Side-chain edits in a nanobody designed against a SnoaL-like protein

The target was a SnoaL-like protein from Ilumatobacter fluminis.

Target sequence: MSIDLDRLRAELHASHELGDRRRYGELMAEHWGPSVTVMHEPANPNDKSLTVDEMLEARRRTEERMKTNMPDARYVRIYSRVIANVIYLMFDRVGTSSDGDEVVTPICTRITIEDDRISQVVFNIAPDN

Starting nanobody (VHH), numbered sequentially along the chain: QVQLVESGGGLVQPRGSLRLSCAASGFTSDVILFSWYRQAPGKEREMVSTIVASSGSTNYSDSVKGRFTISRDNAKNTVYLHMNSLKPEDTAVYYCNAYKPSGKPWGQGTQVTVSS

Predicted structure:
Amino acid sequence: MSIDLDRLRAELHASHELGDRRRYGELMAEHWGPSVTVMHEPANPNDKSLTVDEMLEARRRTEERMKTNMPDARYVRIYSRVIANVIYLMFDRVGTSSDGDEVVTPICTRITIEDDRISQVVFNIAPDN
Amino acid sequence: QVQLVESGGGLVQPRGSLRLSCAASGFTSDVILFSWYRQAPGKEREMVSTIVASSGSTNYSDSVKGRFTISRDNAKNTVYLHMNSLKPEDTAVYYCNAYKPSGKPWGQGTQVTVSS
């Protein structure tokens, strides 16, 4: 079945607007390739390819840390588009640090589709302040 | 909560076939991924196969590709692992696992022994 990139973009966008972590994870799992390169910018020398079960576990661990460290975290200023075979999803993560300060973290996620499945995900994210 | 019960393990000759079943009960509508893992004595538990609950999309480890098939019967709420061309190296306890946002429940496991 041929993937509809704009539909996937729209569903990923909506999952962020709704804060629907389950729906986001489901969408990523549905389209996840056999081994997907997950990278950060700037590049981490140990950036790693993940299978779908490894991706879901990594997301679970991150979400548990966020629930502890920034339970009011939310996504705002969400923008997305498709350029060629890449879905760009940009947003701010906003929440309160343990010190009581408001923290705004701009994030861009780039999702590359090859052979009708996700082949690469790149996170461009500001360093922790 | 989800409970998982594996069955269908046993003793089988090399090049034989076996079908494992994982009966899921409880609230499964939020399960994202069902998986089979296996653990041989003295080894770490390793992923064998996965199936996405919503789409049926599958993945396999390199060691089982072409020999094993994962499937799901939604009406019976059961996940299967069809194992063909079995080798002594496939001897392990096989575990069913469900991934959900709230947790990652496991079954108790079923022993598969491939004798020479």

All structures and binding outcomes below came from computed predictions, not from measurement.

1. The first candidate carried leucine in place of Val31, a binder CDR1 residue that only grazed target Arg22. Its predicted binding trailed that of the starting design, which remained the reference. Leucine reached Arg22 no better, and hydrogen bonds from binder Ser54 to target Glu30 and from binder Ser57 to target Arg117 disappeared. The longer side chain may have disturbed the neighbouring loops.

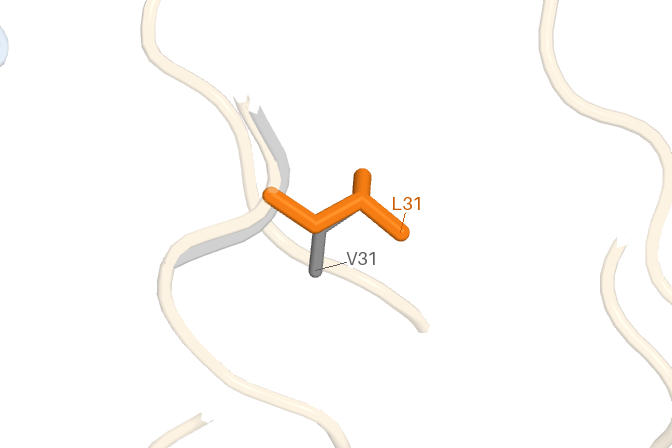
Leucine in place of binder Val31, with the old side chain gray and the new one orange; target residues, blue in the close-ups, are too distant to appear here. These views use one predicted model apiece and draw its polar contacts as dashes; the text counts only contacts that most of the models share.

2. This candidate combined tyrosine in place of Ser29 (CDR1) with aspartate in place of Asn59 (CDR2). The serine had formed a backbone hydrogen bond to target Arg22, while the asparagine brushed the target's Trp32–Pro34 loop, Val52 and Arg117. The pair was predicted to reduce affinity and was dropped. The nanobody sat differently, with Tyr29 making no consistent contact and Asp59 against target Ile83. Either edit could have caused the shift.

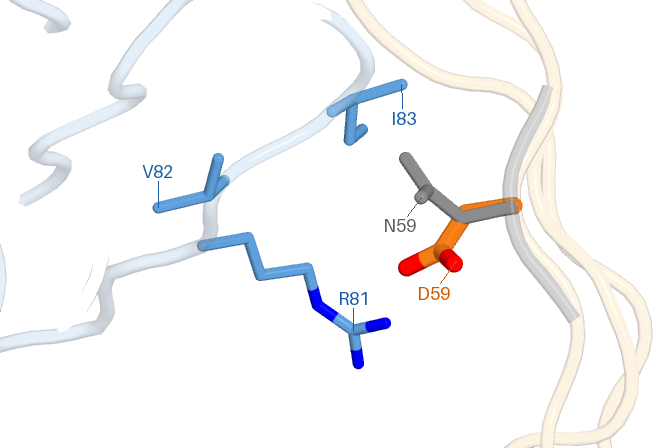
Aspartate in place of binder Asn59 near target Arg81, Val82 and Ile83, with the old binder superimposed on the new pose.

3. Phenylalanine was tried in place of Tyr99, a CDR3 residue that lay against target Leu56 and Arg60 and hydrogen-bonded to the Leu56 backbone. Modelled engagement was enhanced, and this candidate became the reference. The ring kept both neighbours and added target Glu57. Binder Ser57 and Asn59 gained hydrogen bonds to the backbone of target Glu30 and Trp32, respectively, although Ser54 lost its bond to Glu30. Nonpolar packing on this helix apparently mattered more than the hydroxyl.

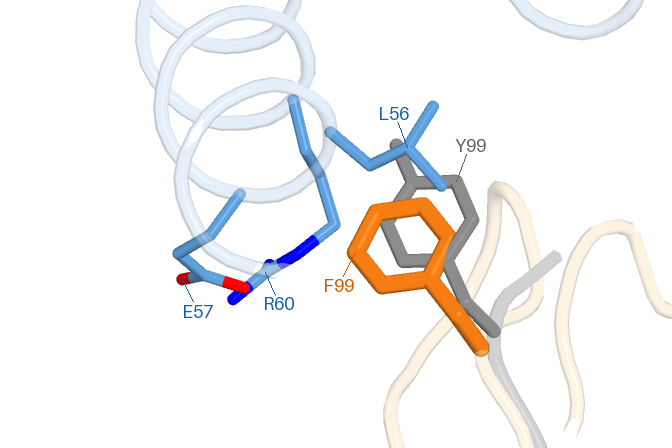
Phenylalanine in place of binder Tyr99, beside target Leu56, Glu57 and Arg60.

4. Histidine in place of Ser54 (CDR2) came with isoleucine in place of Phe99. The serine had scarcely reached target Glu26, and the phenylalanine had covered target Leu56, Glu57 and Arg60. Predicted binding surpassed that of the reference, and both edits were carried forward. His54 rested on Glu26 and hydrogen-bonded to target Glu30, while Ile99 settled against target Asp53 and Leu56. The hydrogen bonds from binder Ser29 and Asn59 were lost. Histidine's longer polar reach or isoleucine's compact fit could each have helped.

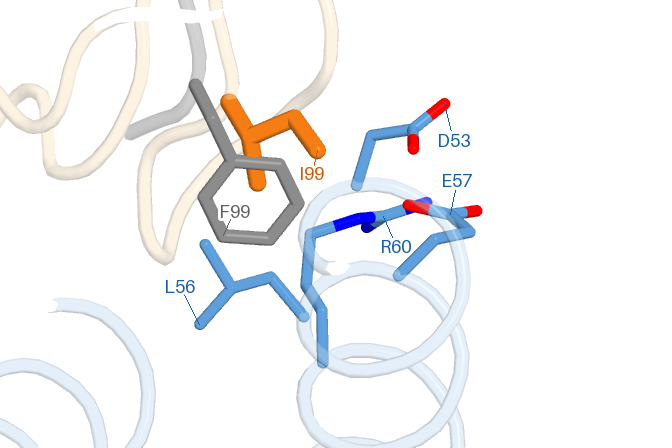
Isoleucine in place of binder Phe99, beside target Asp53, Leu56, Glu57 and Arg60.

5. The next candidate placed two edits in CDR3: leucine in place of Pro101 and arginine in place of Lys104. The proline had made only glancing contact with target Arg22, Arg60 and Glu64, as had the lysine with target Glu57. Together the edits were predicted to boost affinity, giving a new reference. Leu101 lay against target Arg21, Arg22 and Glu63, probably using the nonpolar stems of these charged side chains. Arg104 met Glu57 and Arg60 and formed a salt bridge with Glu57.

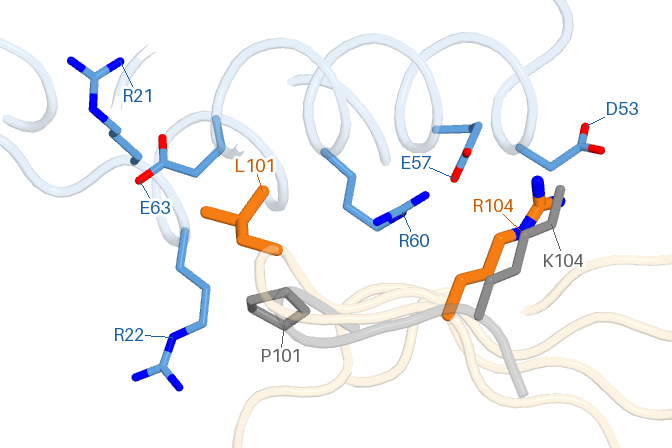
Leucine in place of binder Pro101 and arginine in place of Lys104, with target Arg21, Arg22, Asp53, Glu57, Arg60 and Glu63.

6. Threonine was introduced in place of Leu101, which had spanned target Arg21, Arg22 and Glu63. Computed engagement was impaired, so leucine stayed. Threonine retained only Arg22, and binder Asp30 lost its own contact with that arginine. The smaller, more polar side chain was probably too short to bridge the site.

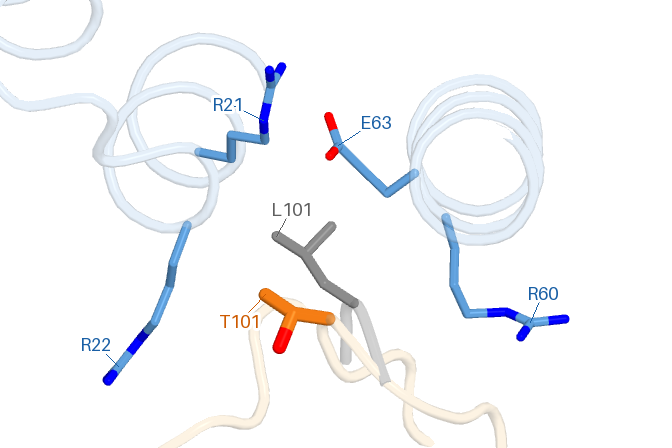
Threonine in place of binder Leu101, with target Arg21, Arg22, Arg60 and Glu63.

7. Tyrosine in place of Asp30 was paired with isoleucine in place of Leu33, both in CDR1. The aspartate had adjoined target Arg22, and the leucine had nestled among target Val52, Asp53 and Leu56. Predicted binding fell far behind that of the reference, which was retained. The candidate could not be placed reliably on the target. Losing an acid beside arginine, or moving the branch point of a closely fitted side chain, might have been responsible.

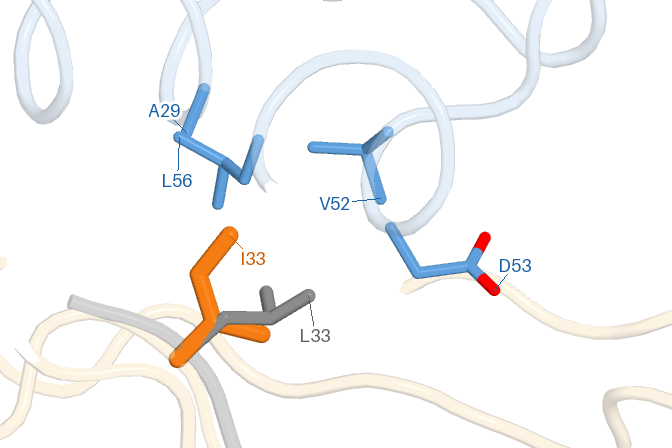
Isoleucine in place of binder Leu33, superimposed on the earlier pose beside target Ala29, Val52, Asp53 and Leu56.

8. This candidate had glutamate in place of Arg104, which had lain along target Arg60 and paired with target Glu57. The edit was predicted to reduce affinity sharply and was discarded. No dependable binding arrangement emerged. Reversing the charge presumably turned the attraction to Glu57 into repulsion, which the nearby Arg60 did not offset.

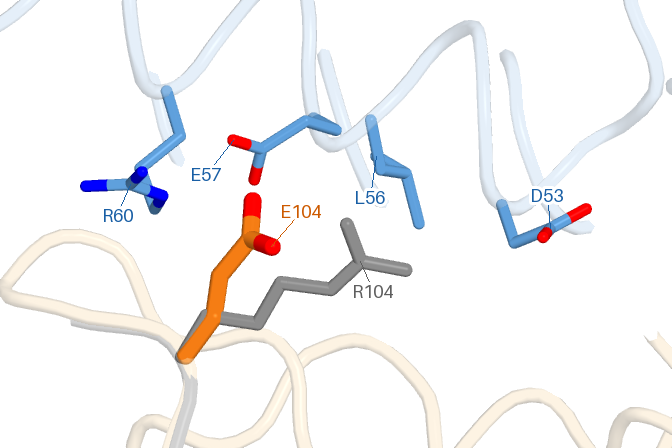
Glutamate in place of binder Arg104, superimposed on the earlier pose beside target Asp53, Leu56, Glu57 and Arg60.

9. Tryptophan was put in place of both Ser29 and Asp30 in CDR1. The serine had by then only skimmed target Arg22, while the aspartate rested against it. Modelled engagement was severely impaired, and the reference stood. The nanobody's position became uncertain, perhaps because two large rings crowded this edge of the interface. As in candidate 7, an aromatic residue had displaced Asp30, but neither candidate tested that change alone.

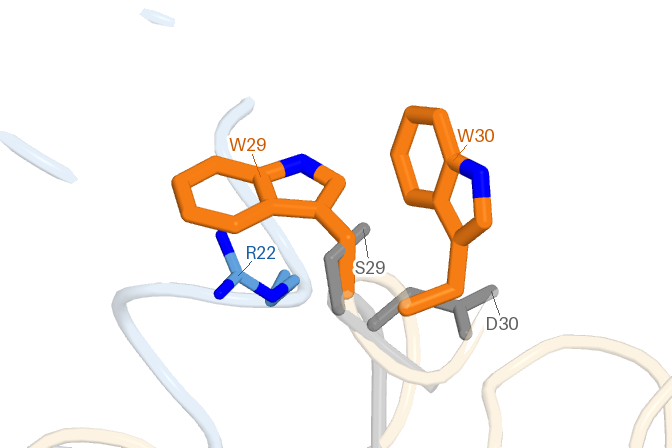
Tryptophan in place of binder Ser29 and Asp30, near target Arg22.

10. Proline was restored in place of Leu101, the binder's link to target Arg21, Arg22 and Glu63. Predicted binding trailed that of the reference, and leucine was kept. Like threonine, proline reached only Arg22, and new contacts from binder Met47 to target Thr51 and binder Val52 to target Glu30 did not compensate. Because Arg104 was still present, this reversion isolated a contribution from leucine, most likely through its reach.

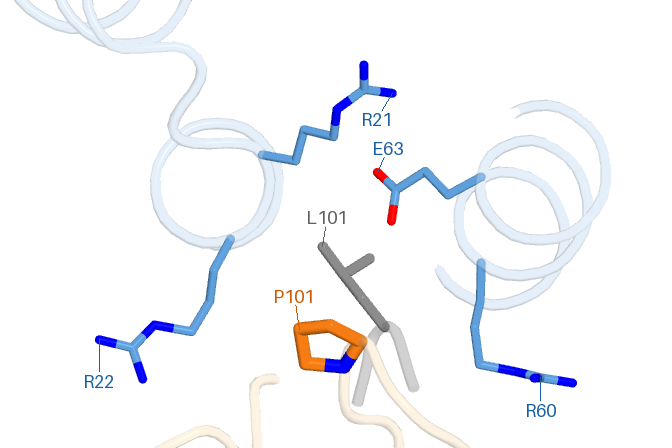
Proline in place of binder Leu101, with target Arg21, Arg22, Arg60 and Glu63.

11. Isoleucine in place of Thr28 (CDR1) accompanied serine in place of His54. The threonine had no lasting target contact, and the histidine now touched only target Glu26. The pair was predicted to leave affinity about the same, so the reference was unchanged. Ile28 also found no steady partner, Ser54 still met Glu26, and binder Arg104 lost contact with target Arg60. Histidine thus seemed dispensable, hinting that Ile99 mattered more in candidate 4, although the edit at 28 clouded that inference.

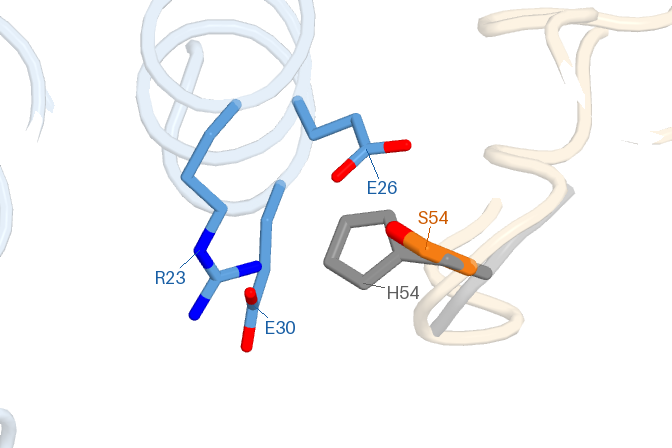
Serine in place of binder His54, with target Arg23, Glu26 and Glu30.

12. Glutamate in place of Ile32 (CDR1) was combined with lysine in place of His54. The isoleucine had contacted target Arg22, Glu26 and Leu56, and the histidine Glu26. Computed engagement was greatly impaired, and neither edit was kept. Glu32 held only Leu56, while Lys54 formed a salt bridge with Glu26 but approached the like-charged target Arg23. Lost nonpolar packing and ill-placed charges plausibly outweighed the new ion pair.

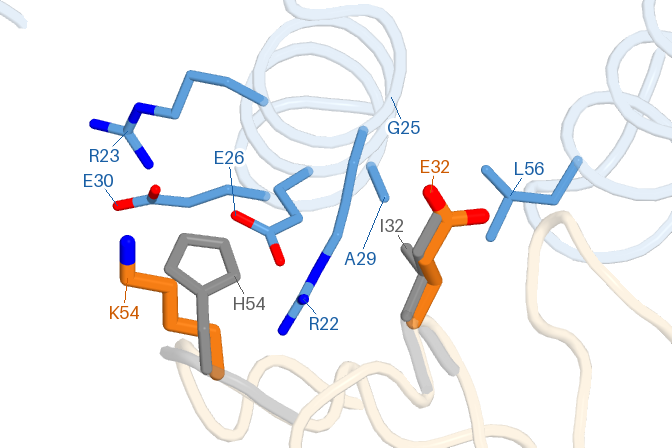
Glutamate in place of binder Ile32 and lysine in place of His54, with target Arg22, Arg23, Gly25, Glu26, Ala29, Glu30 and Leu56.

13. This candidate altered CDR2 with phenylalanine in place of Val52 and aspartate in place of His54, residues that had rested on target Ala29 and Glu26, respectively. Its predicted binding lagged far behind that of the reference, and it was set aside. The model gave no trustworthy placement. The ring may have been too large for the space beside Ala29, or the aspartate may have been repelled by target Glu26 and Glu30.

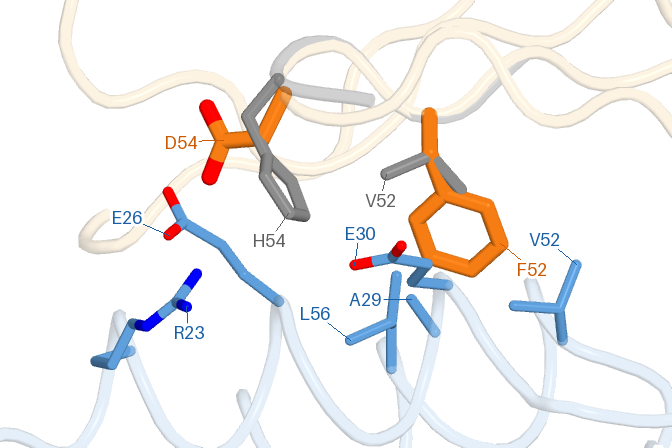
Phenylalanine in place of binder Val52 and aspartate in place of His54, superimposed on the earlier pose with target Arg23, Glu26, Ala29, Glu30, Val52 and Leu56.

14. Tryptophan was tried in place of Asn59, the CDR2 residue lying lightly against the target's Trp32–Pro34 loop and Val52. The edit was predicted to reduce affinity greatly and was not adopted. No convincing complex was obtained. Asparagine's faint contacts did not account for so large a loss, but there may have been no room for an indole ring.

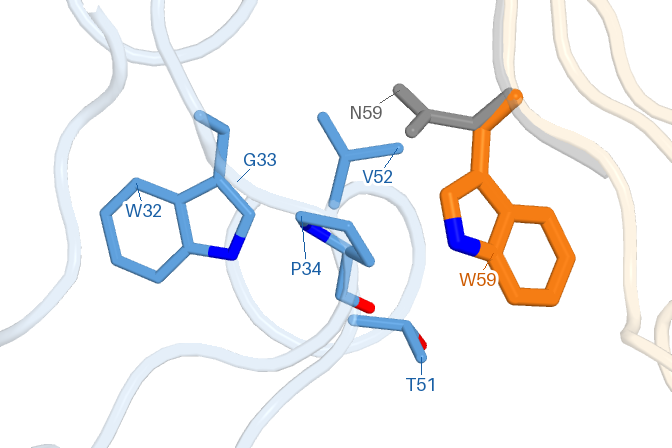
Tryptophan in place of binder Asn59, superimposed on the earlier pose beside target Trp32, Gly33, Pro34, Thr51 and Val52.

15. Asparagine in place of Ile32 was paired with lysine in place of His54. The isoleucine had touched target Arg22, Glu26 and Leu56, and the histidine Glu26. Modelled engagement was impaired, leaving the reference in place. Asn32 kept only Leu56, and Lys54 lay against Glu26 without a salt bridge. The loss was smaller than in candidate 12, which differed only at position 32, suggesting that an acid near Glu26 was more costly than a neutral amide.

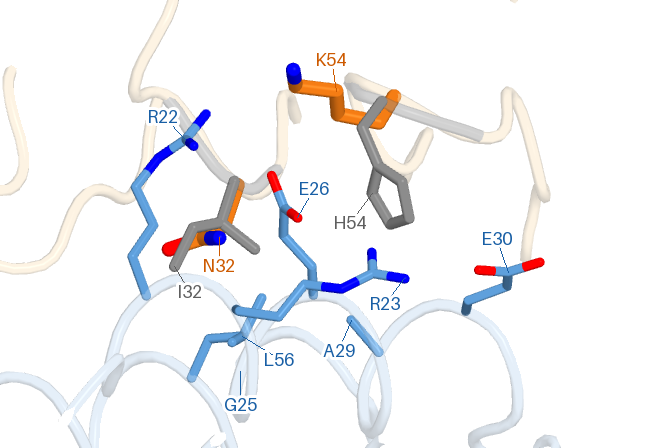
Asparagine in place of binder Ile32 and lysine in place of His54, with target Arg22, Arg23, Gly25, Glu26, Ala29, Glu30 and Leu56.

The best design overall was candidate 5, which differed from the start by His54, Ile99, Leu101 and Arg104. Its interface was modelled with confidence, and its predicted binding far exceeded that of the starting nanobody.

Final sequence: QVQLVESGGGLVQPRGSLRLSCAASGFTSDVILFSWYRQAPGKEREMVSTIVAHSGSTNYSDSVKGRFTISRDNAKNTVYLHMNSLKPEDTAVYYCNAIKLSGRPWGQGTQVTVSS

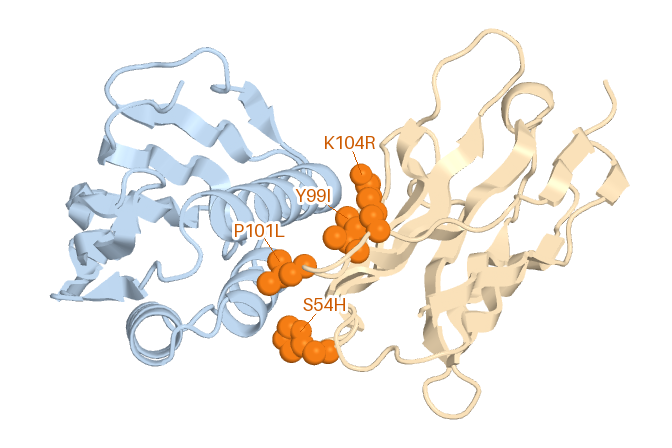
The whole final complex, with the target pale blue, the binder pale orange and side chains that differ from the start as orange spheres.

The predictions favored aliphatic side chains laid across this target's largely charged helices. Binder Ile32, Leu33 and Ile99 converged on target Leu56, Val52 of the binder covered target Ala29, and Leu101 had the length to span target Arg21, Arg22 and Glu63. Among polar contacts, they favored arginine at 104, facing target Glu57. Binder Asp30 beside target Arg22 and the framework hydrogen bond from Tyr37 to target Asp53 persisted in the best design, though neither was tested alone. Position 54 appeared to accept neutral histidine or serine.

The predictions argued most directly against an acid at 104, shorter side chains at 101, tryptophan at 59 and leucine at 31. On the weaker evidence of paired edits, they also disfavored aromatic bulk at 29, 30 and 52, isoleucine at 33, polar residues at 32 and either charge at 54.